The target, a YqcC-like domain-containing protein, had this sequence: MSGNTRSEKDKQVLAKLAEIEAEMKRIEFWTDDPVKSEVTNFMDAPSFEWWLQCVFLPNARKAARKGEYPEKSQVGLLALRQYDYHTYVEEAQQLLMLLNQFDQLVENS

The starting design was an 81-residue minibinder: SREEKIDKAIDENLEALLDKSKTPEEKEKIAIKIYNLMKKLPPERKKYYVDKFYDELENNPELDLGAKLELAMVIVAFQAQ

Here is the predicted structure of the unmutated complex.
């Protein structure tokens, strides 16, 4: 039995998360010394960008290390809501695409 | 019972969220009401609604983009916990 393994999905997810972090840094959505908070819920976070950096990315990396993914992932829709639907944010459009690609990788079995 | 009243309120607000005549601002307020109502429920009922809302996203042809995005907001709010 050859072909794709769970570790290939894990590598793809980790690579995508690195792309997301790099894009956040490129567009200056990343903060080197973020406000400390124990909140994990997007609705209670200081900002969506804070939530991406401090909650989403660490949790997604943890999931990739364990190889334990949810059946569904909707961070792309949340980003669409944030960066296009309520207010169009031109500089965030690449980040939005990357977050959609992350959702597709997670949901791909 | 209190949970029955909360369930009824969530169902009514979900129906209102599906009303295509609502503005983006009105839909956002409705979703926040749903979020606050769900916070009052025990974990198994929160999971029930998260699963229901995922089903709505995938299978309900009546969802416009605004309704989809606000449901996604509520879903993510409870899955990150």
């Amino acid at each position: 039995m050859s072909g794709n393994t769970r570790s290939e999905k894990d590598k793809q997810v980790l690579a995508k998360l690195a792309e997301i972090e790099a894009e956040m840094k490129r567009i200056e959505f990343w903060t080197d010394d973020p406000v400390k908070s124990e909140v994990t819920n997007f609705m209670d976070a200081p900002s969506f960008e804070w939530w991406l950096q401090c909650v989403f990315l660490p949790n997604a990396r943890k999931a990739a290390r364990k190889g334990e993914y949810p059946e569904k992932s909707q961070v792309g829709l949340l980003a669409l809501r944030q960066y296009d639907y309520h207010t169009y944010v031109e500089e965030a459009q690449q980040l939005l695409m990357l977050l959609n690609q992350f959702d597709q990788l997670v949901e791909n079995s | 019972s209190r949970e029955e009243k909360i369930d009824k309120a969530i169902d009514e607000n979900l129906e209102a969220l599906l009303d295509k005549s609502k503005t983006p601002e009105e839909k956002e307020k409705i979703a926040i009401k749903i979020y606050n109502l769900m916070k009052k429920l025990p974990p198994e009922r929160k999971k029930y609604y998260v699963d229901k809302f995922y089903d709505e996203l995938e299978n309900n042809p009546e969802l416009d983009l605004g309704a989809k995005l606000e449901l996604a907001m509520v879903i993510v709010a409870f899955q990150a916990q």

The site combined a hydrophobic patch (target F42, M43, W51, L77, L78 and L80) with more polar borders around target N41 and D44, K72 and Q74, and R81, Y85 and H86. Binder helix 4 lay against the patch, while helices 2 and 3 supplied flanking contacts.

All structures and binding outcomes here were predicted by computation rather than measured. Each design made one swap in the binder and was compared with the reference, meaning the best design up to that point.

## Design 1: Y54→R

Predicted affinity after Y54→R stood about level with that of the reference. On binder helix 3, the tyrosine had rested against target K72 and Q74, whereas arginine kept only the K72 contact. The contact with Q74 thus seemed dispensable, but the swap brought no clear gain and was not kept.

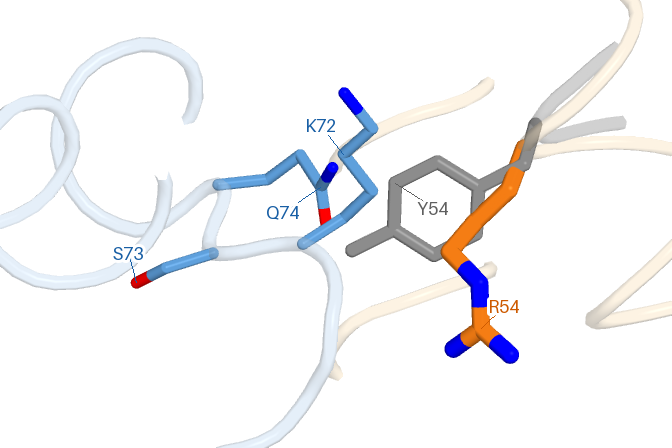
Y54→R beside target K72, S73 and Q74, with the old side chain in gray, the new one in orange and target residues in blue. In every panel, a dashed line is a polar contact in that particular model; the text counts only contacts that most of the models share.

## Design 2: E70→V

Applied to the reference, E70→V was predicted to disfavor binding. The glutamate on binder helix 4 had lain along target R81, formed a salt bridge with it and hydrogen-bonded to target H86. The variant could not be placed reliably on the target, so its contacts were unknown. A valine side chain can make neither polar interaction, which probably explained the loss. E70 stayed.

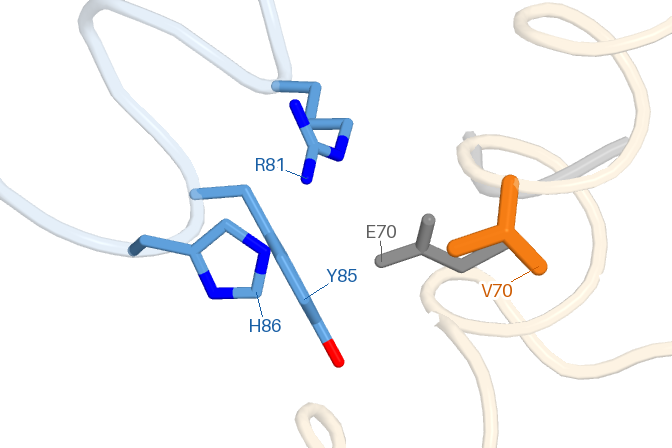
E70→V with target R81, Y85 and H86.

## Design 3: P24→M

Introducing P24→M into the binder left its computed affinity about the same. The proline on helix 2 had touched target Y85, and the longer methionine reached target H86 as well. A flexible side chain at the edge of an interface may gain too little from extra contact to pay for being held still. The reference kept its proline.

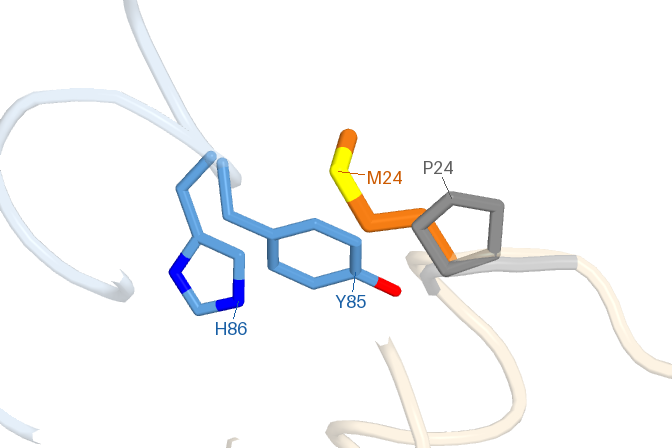
P24→M next to target Y85 and H86.

## Design 4: Q81→H

The modelled effect of Q81→H on binding was essentially neutral. At the binder's C-terminus, glutamine had only grazed target N41, and histidine instead brushed target W51 and N59. Exchanging such marginal contacts apparently mattered little, and the swap was set aside.

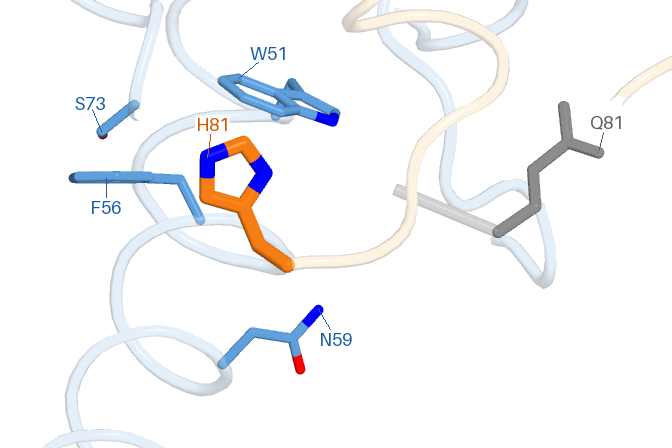
Q81→H, with the old binder laid onto the new pose, near target W51, F56, N59 and S73.

## Design 5: M73→D

For M73→D, predicted binding was sharply down. From the middle of binder helix 4, methionine had nestled among target F42, M43, L78 and R81. No dependable model of the aspartate complex emerged. The likely problem was a short, charged side chain in a largely hydrophobic pocket, where it would fill less space and be costly to strip of water. M73 was retained.

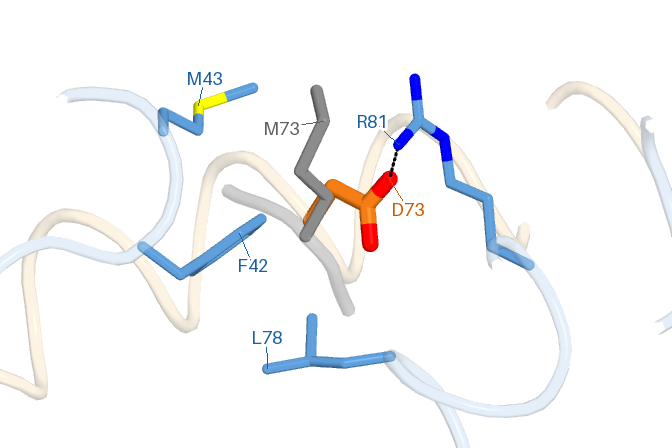
M73→D among target F42, M43, L78 and R81.

## Design 6: A80→F

With A80→F, the binder was expected to bind about as well as before. Alanine, in the binder's terminal loop, had made only glancing contact with target T40 and W51. Phenylalanine leaned against target W51 and N59 and gained a backbone hydrogen bond with T40. The richer contacts did not explain the flat outcome, and the swap was not carried forward.

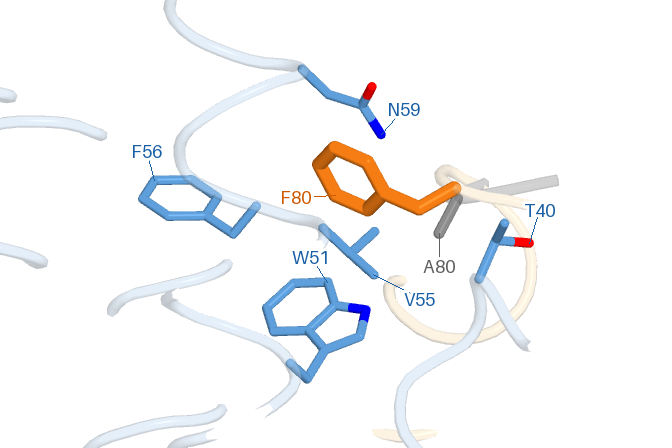
A80→F with target T40, W51, V55, F56 and N59.

## Design 7: G66→M

Computed affinity after G66→M stood below that of the reference. The glycine on binder helix 4 had sat just within reach of target Y85, and the variant's placement on the target was uncertain. There may have been too little room for a long side chain, although no contacts were available to confirm this. Glycine remained.

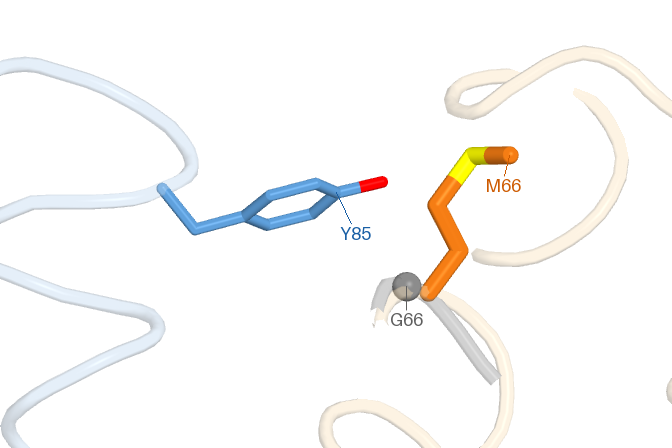
G66→M beside target Y85.

## Design 8: I32→V

Applied to the reference, I32→V was roughly neutral for predicted binding. Isoleucine on binder helix 2 had pressed against target M43, which valine, shorter by a carbon, scarcely reached. The position seemed to tolerate a slightly smaller hydrophobic residue, but with nothing gained, I32 stayed.

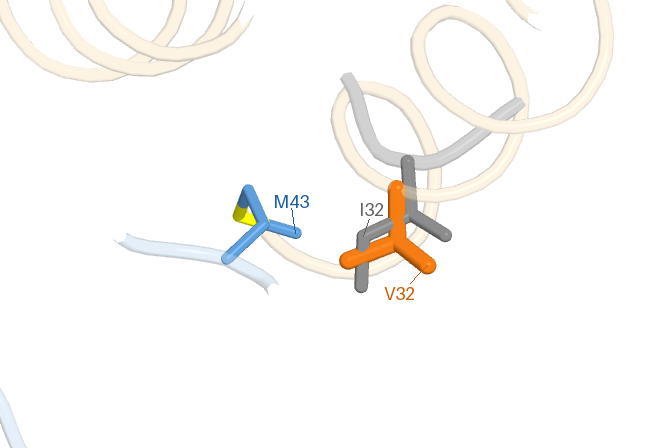
I32→V next to target M43.

## Design 9: E70→D

Introducing E70→D into the binder lowered its predicted affinity. Aspartate preserved the negative charge on helix 4, yet the complex could not be modelled with confidence. Being a methylene shorter, it may have failed to reach target R81 and H86 as glutamate had. Together with the valine result, this suggested that length mattered as well as charge. The reference was unchanged.

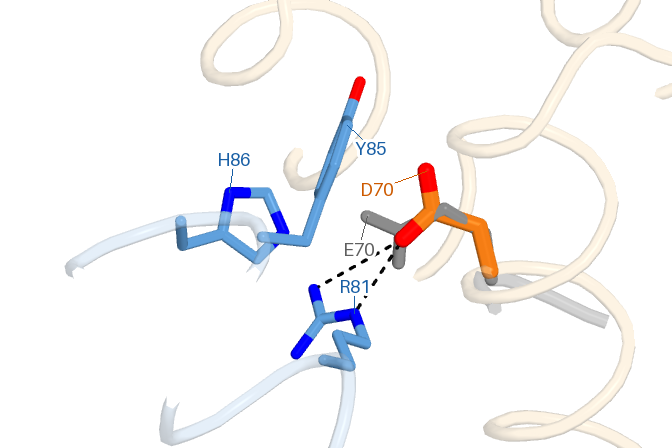
E70→D with target R81, Y85 and H86.

## Design 10: A77→N

The computed effect of A77→N on binding was favorable. Near the end of binder helix 4, alanine had offered only a backbone hydrogen bond with target N41. Asparagine hydrogen-bonded to N41 and to the backbone of target F42 and M43, while also fitting against N41 and M43. Its amide probably helped by satisfying polar groups at the edge of the hydrophobic patch, even though binder V76 lost contact with target Q74. This design became the reference.

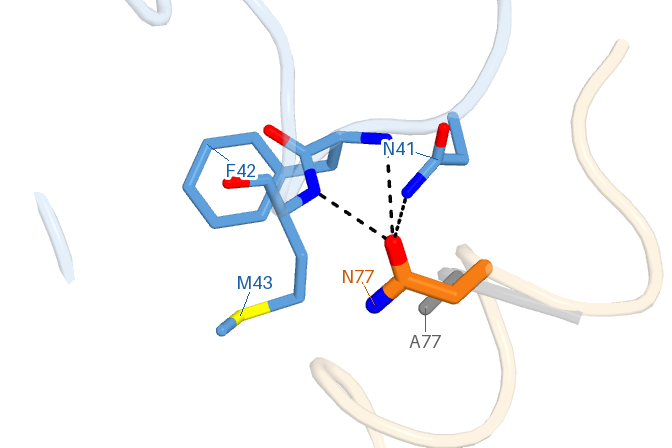
A77→N beside target N41, F42 and M43.

## Design 11: Y35→H

For Y35→H, modelled binding was down. In the new reference, this tyrosine on binder helix 2 had hydrogen-bonded to target N41 and D44 and lain against target M43. Histidine kept only the M43 contact, and binder N77 also lost its bond to N41.

Binder K39 gained a salt bridge with target D44, and binder L57 settled against target Q74 and L77, but these gains apparently could not replace the bonds made by the longer tyrosine. Y35 stayed.

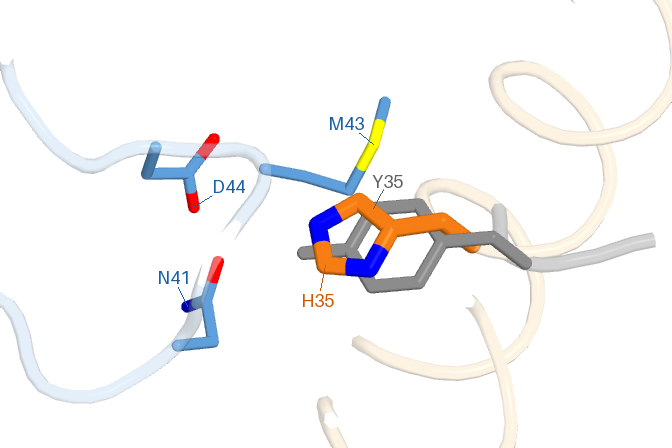
Y35→H with target N41, M43 and D44.

## Design 12: Y54→F

With Y54→F, the binder was predicted to bind better. Phenylalanine, which lacks tyrosine's hydroxyl, kept the helix 3 contacts with target K72 and Q74, while binder Q81 gained contact with target N59. Since position 54 had the same partners as before, its contacts did not explain the improvement. The swap joined N77 in the reference.

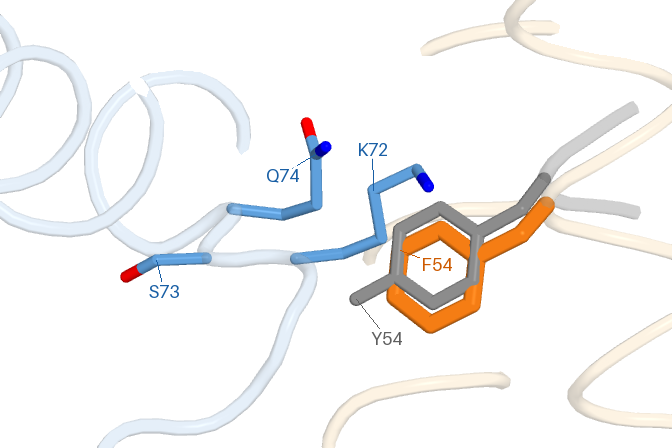
Y54→F near target K72, S73 and Q74.

## Design 13: Y35→H

Predicted affinity after Y35→H stood far below that of the reference, which now carried F54. Histidine again touched target M43 but lacked tyrosine's hydrogen bonds to target N41 and D44. Binder K39 again paired with D44, and binder V76 exchanged its contact with target F42 for one with Q74. Seeing a loss in both backgrounds strengthened the inference that the tyrosine's bonds mattered. The swap was discarded.

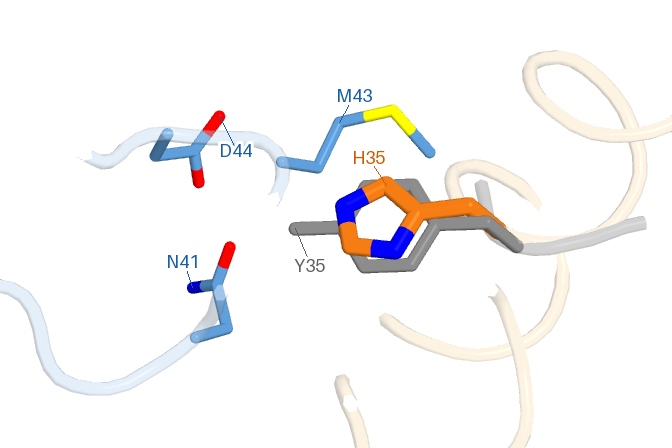
Y35→H beside target N41, M43 and D44.

## Design 14: E70→D

Applied to the reference containing F54 and N77, E70→D was computed to disfavor binding strongly. Glutamate had still held its salt bridge with target R81 and its hydrogen bond to target H86, and aspartate again gave no trustworthy bound structure. Improvements elsewhere did not appear to relieve the need for glutamate's reach, and E70 was kept.

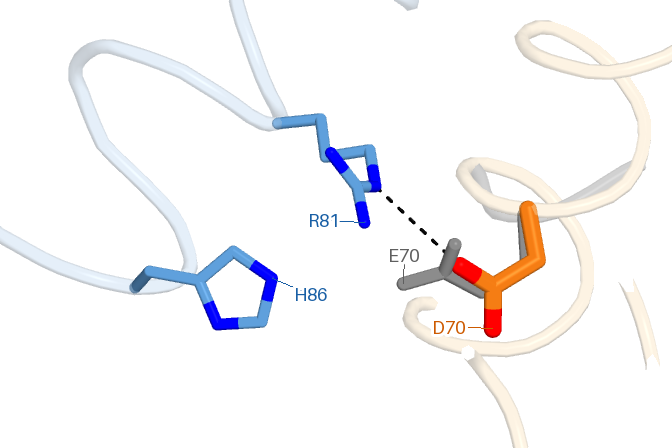
E70→D next to target R81 and H86.

## Design 15: Y35→Q

Introducing Y35→Q into the binder greatly lowered its modelled affinity. Glutamine stayed against target M43 but, despite its amide, bonded to neither target N41 nor D44. Binder V76 shifted from target F42 to Q74, and binder Q81 lost contact with target N59. As with histidine, polarity alone seemed insufficient, perhaps because tyrosine's long, rigid ring was needed to position the bonding group. The reference kept Y35.

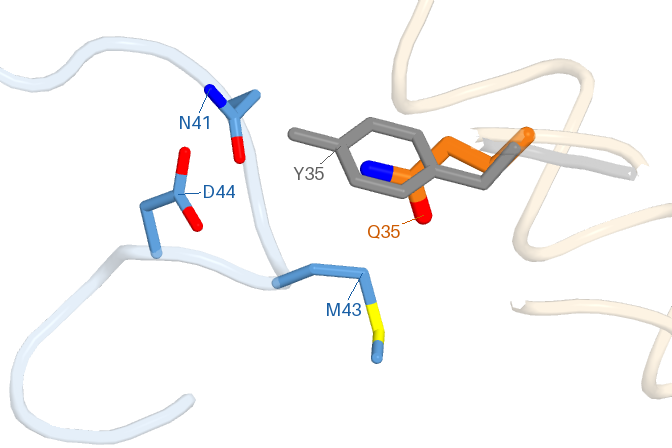
Y35→Q with target N41, M43 and D44.

## Design 16: L57→M

With L57→M, the binder was expected to bind better. Leucine on binder helix 3 had skimmed target Q74, and methionine lightly touched both Q74 and target L77. Elsewhere, close packing was lost between binder E58 and target K72, binder M73 and target L78, and binder N77 and target N41. The more flexible methionine may have let the interface settle differently, but the contacts did not account for the gain. The swap was kept.

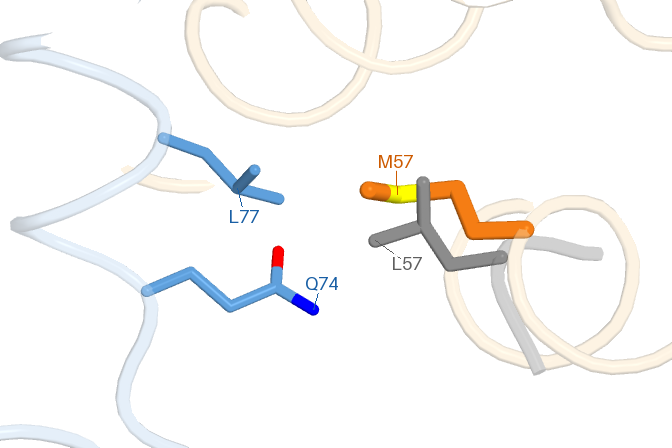
L57→M near target Q74 and L77.

## The resulting binder

Design 16 was the best overall. It carried Y54→F + L57→M + A77→N, had a confidently modelled interface and was predicted to bind far better than the starting design.

Its sequence was: SREEKIDKAIDENLEALLDKSKTPEEKEKIAIKIYNLMKKLPPERKKYYVDKFFDEMENNPELDLGAKLELAMVIVNFQAQ

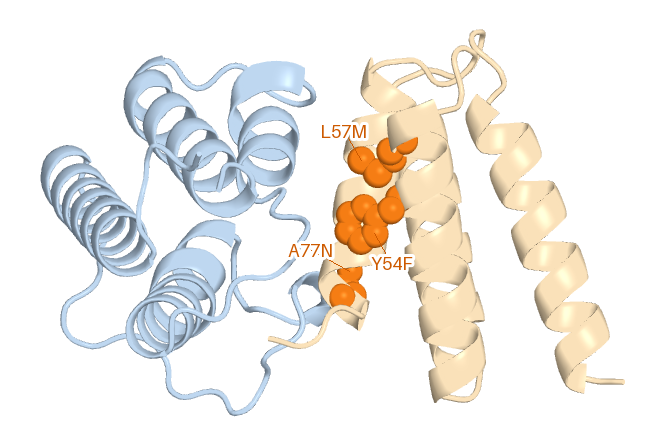
The whole final complex, with the target in pale blue, the binder in pale orange and the side chains changed by Y54→F + L57→M + A77→N as orange spheres.

The predictions favored a hydrophobic face on binder helix 4. In the final model, M73 sat against target F42, M43 and R81, and replacing it with aspartate had been very costly. Around it, binder L69 met target L77, L80, R81 and Y85, binder A72 met target L77, and binder V76 met target F42, W51 and L78. These neighbors were never swapped, so their importance rested on the structures alone.

At the borders, the predictions favored polar side chains of suitable reach: glutamate at binder position 70 for target R81 and H86, tyrosine at 35 for target N41 (and D44 in some models), and asparagine at 77 for the backbone of target F42 and M43. On binder helix 3 they preferred phenylalanine at 54 and methionine at 57, for less evident reasons.

The changes to avoid in the binder were a negative charge at 73, shorter residues at 70, histidine or glutamine at 35, and a side chain as long as methionine at 66. The swaps tried at 24, 32, 80 and 81 made little difference to predicted binding, even when they added contacts.